User: The target is a plasmid stabilization protein from Flavobacterium.

Target sequence: MKLTVSLRAKKDIRQALKWYEDKQKGLGRRFVDTIRQEFDFIKNNPDSYQIRYKNVHTAVVSVFPYLIHYALDLNKNQITILAVIHTSLNPQKWK

Starting binder: QISEELQELIDEMRFTLKQFIKAAKRVEKDRSPSAEEKFYHFARNLGYLGKLIIRKLKKEAQQ

Folding the sequences together gives this model.
């Protein structure tokens, strides 16, 4: 299963990294490490999260209040990480 | 009435609970490392979602 990270998701991660590092030294690194671990779980368990809209799944990022949005294409054996969005953001703005 | 943000967390909790129950049943029949990892993963997610929901409820009650 191939996992790729979209430009939107990379931007989302960088913004969260900066925000957490500004709050506490080293917290941004812990966020990125947690995101990477969740990407590995998604890669190995791609159908274990609910579909929220169209073919997009949401996955919880445990101990950070973020959801990973990803698309699963079983025909192409491909996962695309579409966005990494704070749980406080209004769901109508998810896209 | 609850906010859409809180409803979204409750929906995530509901689905995560289903996954946790499924994983627990799997571990009872097959204690492989991968089955146990999946069980622990969703157990941690449930705990964390519970904290987020309680925090959001308290914040909305203060308004």
């Amino acid at each position: 299963m191939k996992l790729t990270v979209s430009l939107r998701a990379k931007k989302d991660i960088r913004q969260a990294l900066k925000w957490y590092e500004d709050k506490q030294k080293g917290l941004g690194r812990r966020f990125v490490d947690t995101i990477r671990q969740e990407f590995d779980f998604i890669k190995n368990n791609p159908d274990s999260y609910q579909i929220r809209y169209k073919n997009v799944h949401t996955a919880v990022v445990s101990v950070f209040p973020y959801l990973i949005h990803y698309a699963l294409d079983l025909n192409k054996n491909q996962i695309t990480i579409l966005a990494v969005i704070h749980t406080s953001l209004n769901p109508q703005k998810w896209k | 009435q609850i906010s859409e943000e809180l409803q979204e967390l409750i929906d995530e909790m509901r689905f995560t609970l289903k996954q946790f129950i499924k994983a627990a049943k799997r571990v009872e029949k097959d204690r492989s490392p991968s089955a146990e990892e999946k069980f622990y993963h969703f157990a941690r997610n449930l705990g964390y979602l519970g904290k987020l929901i309680i925090r959001k409820l308290k914040k909305e009650a203060q308004q």

All structures and outcomes here are computed, and none is measured.

In predicted binding, is the binder with E8H and L49A an improvement or a regression over the start?

Model: A regression. In the starting design, binder Glu8 forms a salt bridge with target Arg52, and binder Leu49 rests against target Val60. The variant cannot be placed reliably on the target, so its contacts are unknown, and neither swap can be blamed alone. The start remains the running best.

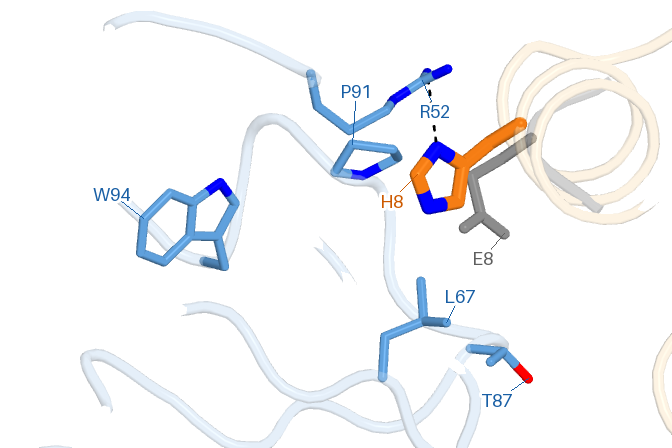
E8H near target Arg52, Pro91 and Trp94, with the old side chain gray, the new one orange and target residues blue. Each close-up shows one of several predicted models, with close polar atoms joined by dashes; the discussion ignores those that don't recur across predictions.

User: How would E8N change the binder's engagement with the target?

Model: It strengthens predicted engagement, and Asn8 is carried forward. The shorter, neutral amide hydrogen-bonds to target Arg52 and still touches Trp94, giving up the salt bridge and the contact with target Pro91. The charge appears dispensable, though these contacts don't explain the gain.

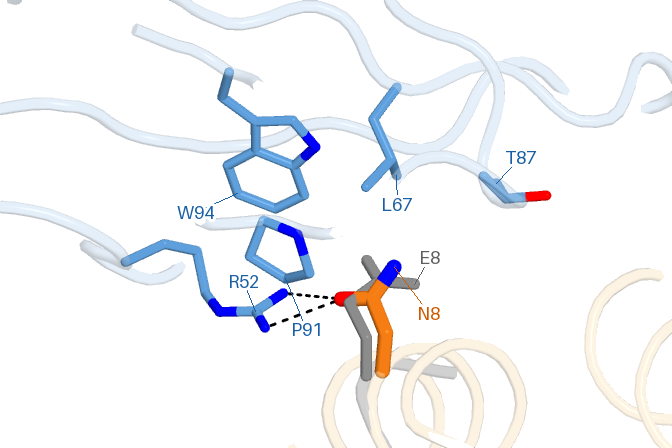
E8N beside target Arg52, Pro91 and Trp94.

User: What would you expect if E12M and Y48Q were applied?

Model: Expect stronger binding, probably; both swaps join the running best. Binder Met12 trades glutamate's salt bridge to target Arg52 and hydrogen bond to Thr58 for nonpolar contact with Thr58, staying against Leu67. Binder Gln48 keeps tyrosine's hydrogen bonds to the target backbone at Val63 and Phe64 and adds Val61. Either swap could be responsible.

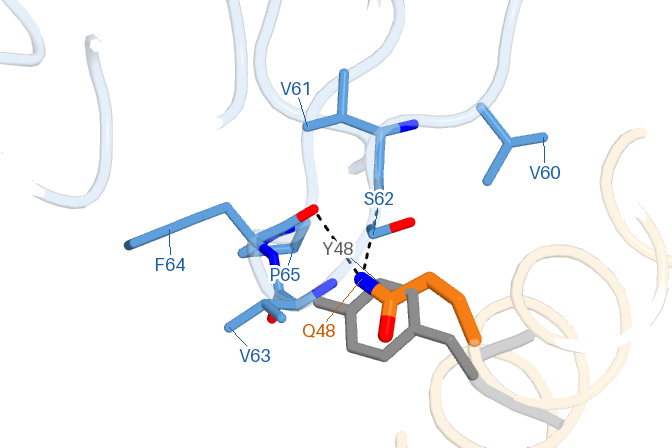
Y48Q along target Val60 through Pro65.

User: Classify the predicted effect of E4K, D11S and L49F on affinity: enhancing, neutral or detrimental?

Model: Neutral, so the running best stands. Binder Ser11 hydrogen-bonds to target Gln50 and Arg52, where aspartate only grazed Gln50. Binder Phe49 meets target Val60 as leucine did, and position 4 has no lasting contact with either charge. Losses elsewhere, including binder Asn45's hydrogen bond to target Tyr49, may offset the new bonds.

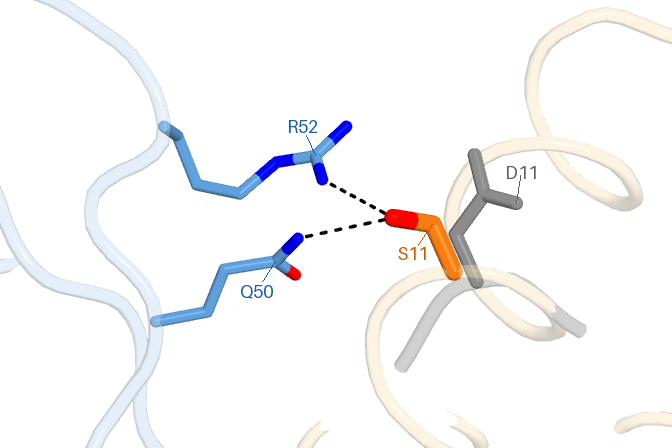
D11S beside target Gln50 and Arg52.

User: Is Q48A a predicted improvement or a regression over the running best?

Model: A large regression, so binder Gln48 stays. Its amide bonds to the target backbone at Val61, Val63 and Phe64, whereas alanine's methyl group only brushes target Val60, Val61 and Ser62. Alanine has neither the reach nor the polar groups for those bonds, which probably explains the loss.

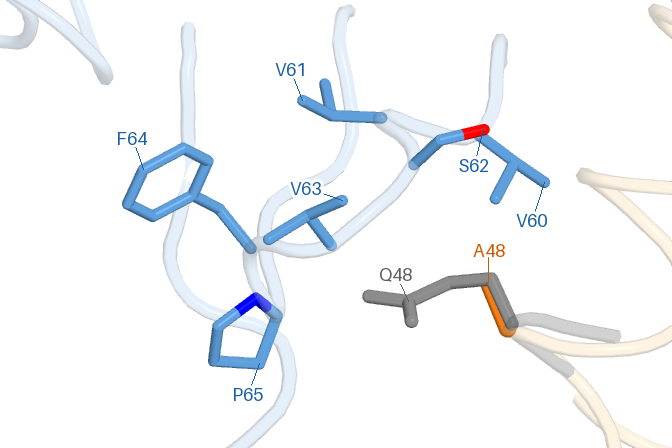
Q48A along target Val60 through Pro65.

User: How would M12Q with L52M change engagement?

Model: The pair weakens predicted engagement and is dropped. Binder Gln12 still touches target Thr58 but loses Leu67. Binder Met52 extends beyond leucine's contact with target Pro65 to Leu67 and Thr87, while binder Gln48 loses its bond to target Val61. This trial cannot separate the two swaps.

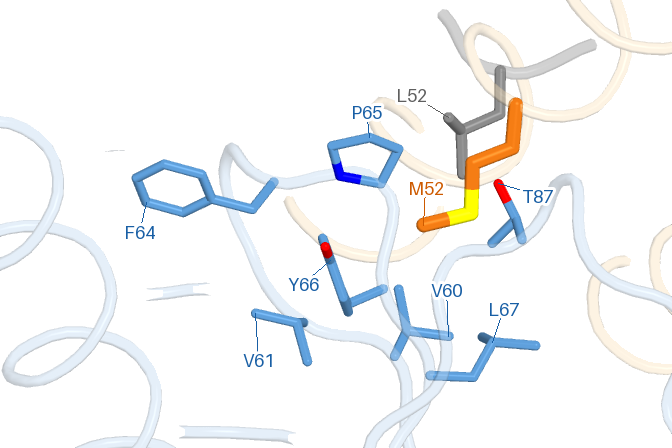
L52M near target Pro65, Leu67 and Thr87.

User: What would you expect from F15H?

Model: Expect roughly unchanged binding, so the running best keeps Phe15. Either ring lies against target Tyr49 and Gln50. Histidine adds hydrogen bonds to the target backbone at Ser48 and Gln50, but binder Gln19 loses its own bond to Ser48. That exchange, plus the cost of taking a polar ring out of water, may cancel any benefit.

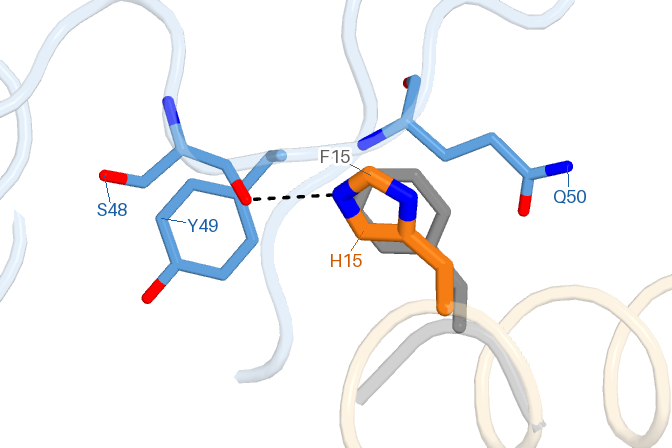
F15H beside target Ser48, Tyr49 and Gln50.

User: Classify N8F, F15H and K56Q together: enhancing, neutral or detrimental for predicted affinity?

Model: Enhancing, and all three are carried forward. Where binder Asn8 only hydrogen-bonded to target Arg52, the Phe8 ring spreads over target Arg52, Thr58, Leu67 and Pro91. Binder His15 again bonds to the target backbone, and position 56 makes no stable contact before or after. Since F15H alone is neutral, covering this partly nonpolar patch is the likeliest cause, though N8F is not isolated.

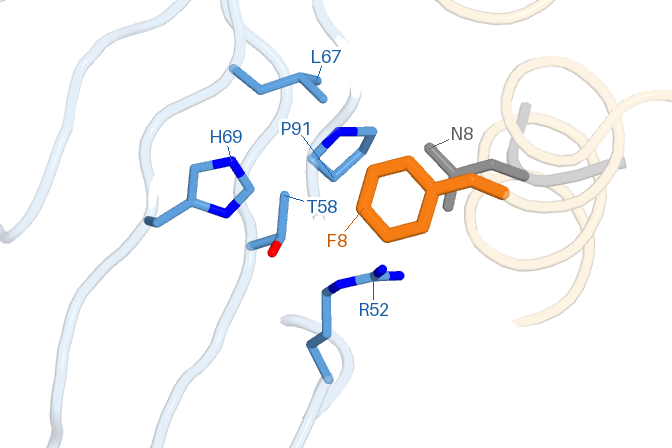
N8F among target Arg52, Thr58, Leu67 and Pro91.

User: In modelled binding, is L52A an improvement or a regression?

Model: A large regression, so binder Leu52 stays. Leucine sits against target Pro65 and Thr87, while alanine scarcely reaches Thr87. Binder Phe8, Met12 and Gln48 also lose contacts, suggesting that leucine's bulk helps seat both binder helices.

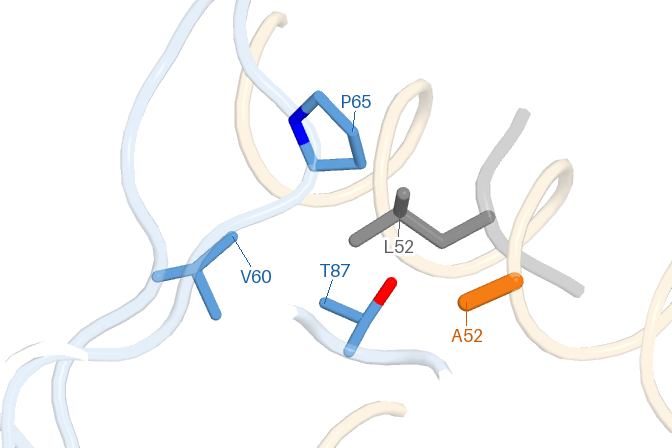
L52A near target Val60, Pro65 and Thr87.

User: How would F8S with M12Q change engagement?

Model: The pair greatly weakens predicted engagement and is discarded. Binder Phe8 and Met12 together cover target Thr58 and Leu67, with methionine also reaching Val60. The variant has no dependable docked arrangement from which to read contacts. Making both side chains polar plausibly removes a shared hydrophobic anchor.

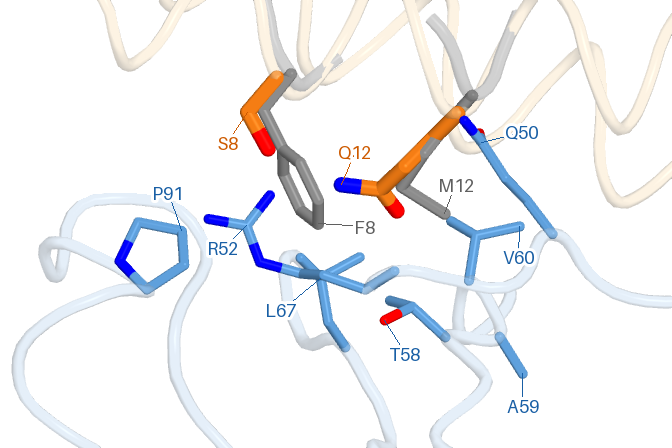
F8S and M12Q laid onto the earlier design's pose, near target Arg52, Thr58, Val60 and Leu67.

User: What would you expect if L52Y were applied?

Model: Expect weaker binding, likely, so leucine remains. Binder Tyr52 keeps the contacts with target Pro65 and Thr87 and adds a hydrogen bond to the Phe64 backbone. However, binder Met12 loses target Val60, and binder Arg55 loses target Pro65. The larger, rigid ring may disturb the surrounding fit.

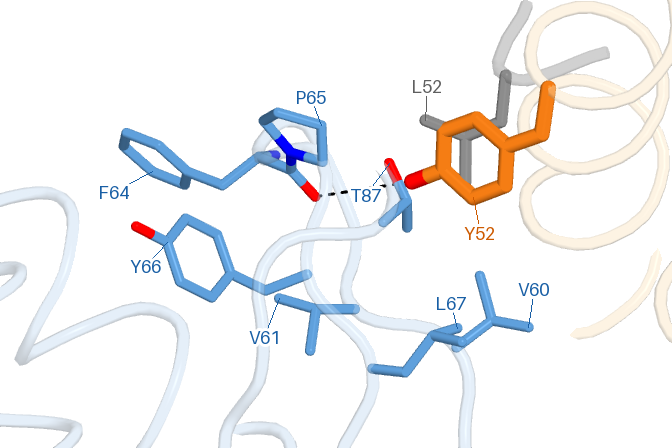
L52Y near target Phe64, Pro65 and Thr87.

User: Classify the predicted effect of E4L, N45V and R55L: enhancing, neutral or detrimental?

Model: Detrimental, and none is kept. Binder Leu4 finds no lasting partner where glutamate skimmed target Asn90 and Gln92. Binder Val45 touches target Val60 as asparagine did. Binder Leu55 gives up arginine's contact with target Pro65, and binder Phe8 slips off target Pro91. The lost packing may matter, but no single swap can be blamed.

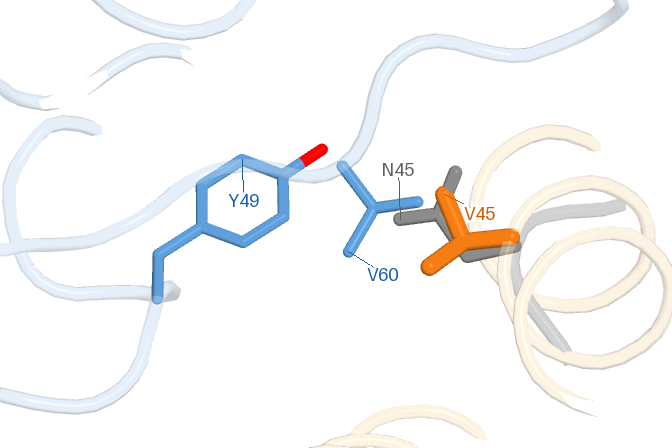
N45V beside target Tyr49 and Val60.

User: Is M12Q alone a predicted improvement or a regression?

Model: A regression, so binder Met12 stays. Glutamine touches target Thr58 and bonds to its backbone, but loses methionine's contacts with target Val60 and Leu67 and the backbone hydrogen bond with Gln50. The side chains are similar in length, so this site seems to prefer a nonpolar one.

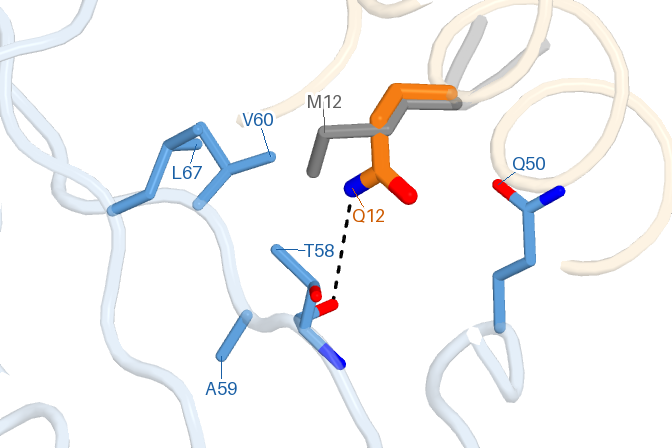
M12Q among target Gln50, Thr58, Val60 and Leu67.

User: How would Q48Y change engagement?

Model: It greatly weakens predicted engagement, and binder Gln48 is retained. Tyrosine touches the whole target stretch from Val60 to Pro65 and bonds to the Phe64 backbone, but loses the bond to Val61. Well-placed hydrogen bonds seem to matter more here than broad coverage. This reversal also suggests that Y48Q contributed to the earlier gain.

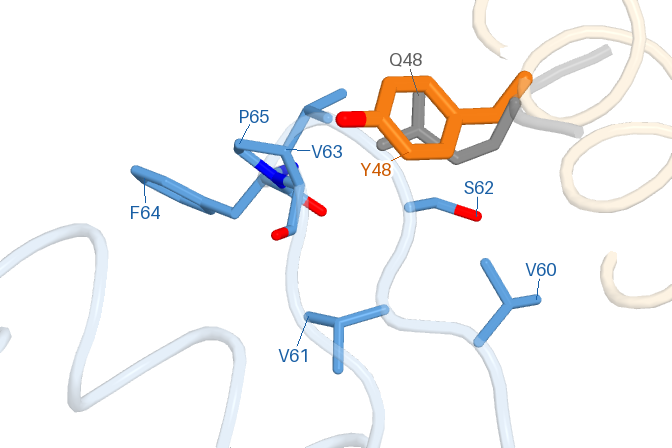
Q48Y along target Val60 through Pro65.

User: What would you expect from A24G with K59R?

Model: Expect stronger binding, probably; both enter the running best. Binder Lys59 hardly reaches target Ser88, whereas Arg59 lies against it and hydrogen-bonds to its backbone. Binder position 24 has no persistent target contact either way. Arginine's longer reach and hydrogen-donating tip offer a plausible explanation, although an indirect effect of glycine cannot be excluded.

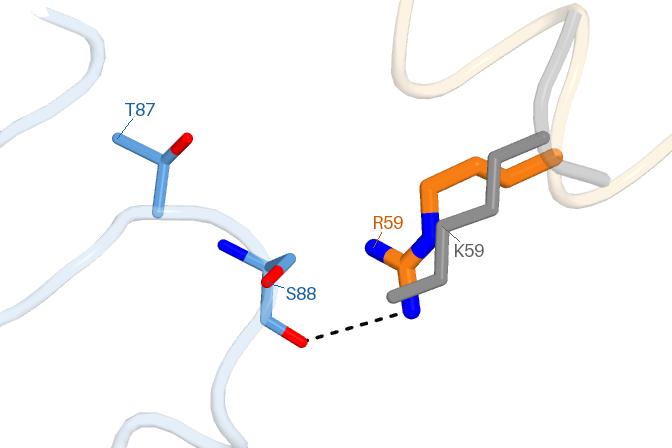
K59R beside target Thr87 and Ser88.

User: Classify E5V with Q48R: enhancing, neutral or detrimental for predicted affinity?

Model: Strongly detrimental, so neither is kept. Binder Val5 touches target Pro91 as glutamate did. Binder Arg48 bonds to the target backbone at Ser62 and Val63, but loses glutamine's bonds to Val61 and Phe64. The other swaps at position 48 make Q48R the likelier cause, though it is not isolated.

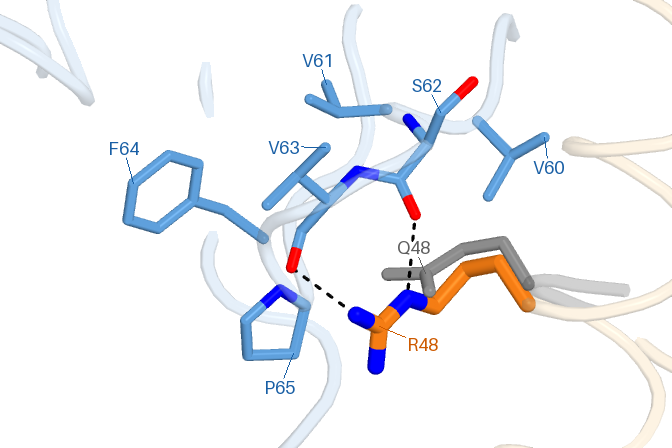
Q48R along target Val60 through Pro65.

User: Which design is best overall, and what does this target want from a binder?

Model: The best carries E8F, E12M, F15H, A24G, Y48Q, K56Q and K59R. It is predicted to bind far better than the start, with a confidently modelled interface.

Final sequence: QISEELQFLIDMMRHTLKQFIKAGKRVEKDRSPSAEEKFYHFARNLGQLGKLIIRQLKREAQQ

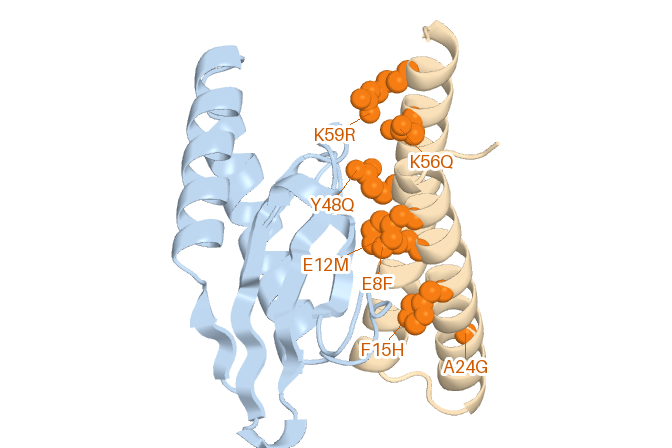
The whole final complex, with the target pale blue, the binder pale orange and side chains that differ from the start as orange spheres.

On the binder's second helix, the predictions favor glutamine at 48, bonding to the target backbone at Val61, Val63 and Phe64, and a medium-sized hydrophobic leucine at 52, against target Pro65 and Thr87. On the first helix, they favor nonpolar methionine at 12, over target Thr58, Val60 and Leu67. Single swaps support each of these.

With less certainty, because they arrive alongside other swaps, the predictions favor an aromatic ring at binder position 8, against target Arg52, Thr58 and Leu67, and arginine at 59, reaching target Ser88. Binder position 15 accepts either phenylalanine or histidine.

They argue against alanine, tyrosine and probably arginine at binder position 48, alanine or tyrosine at 52, and glutamine at 12, especially with serine at 8. An extra hydrogen bond or a wider contact seems worth little if it unsettles these anchors.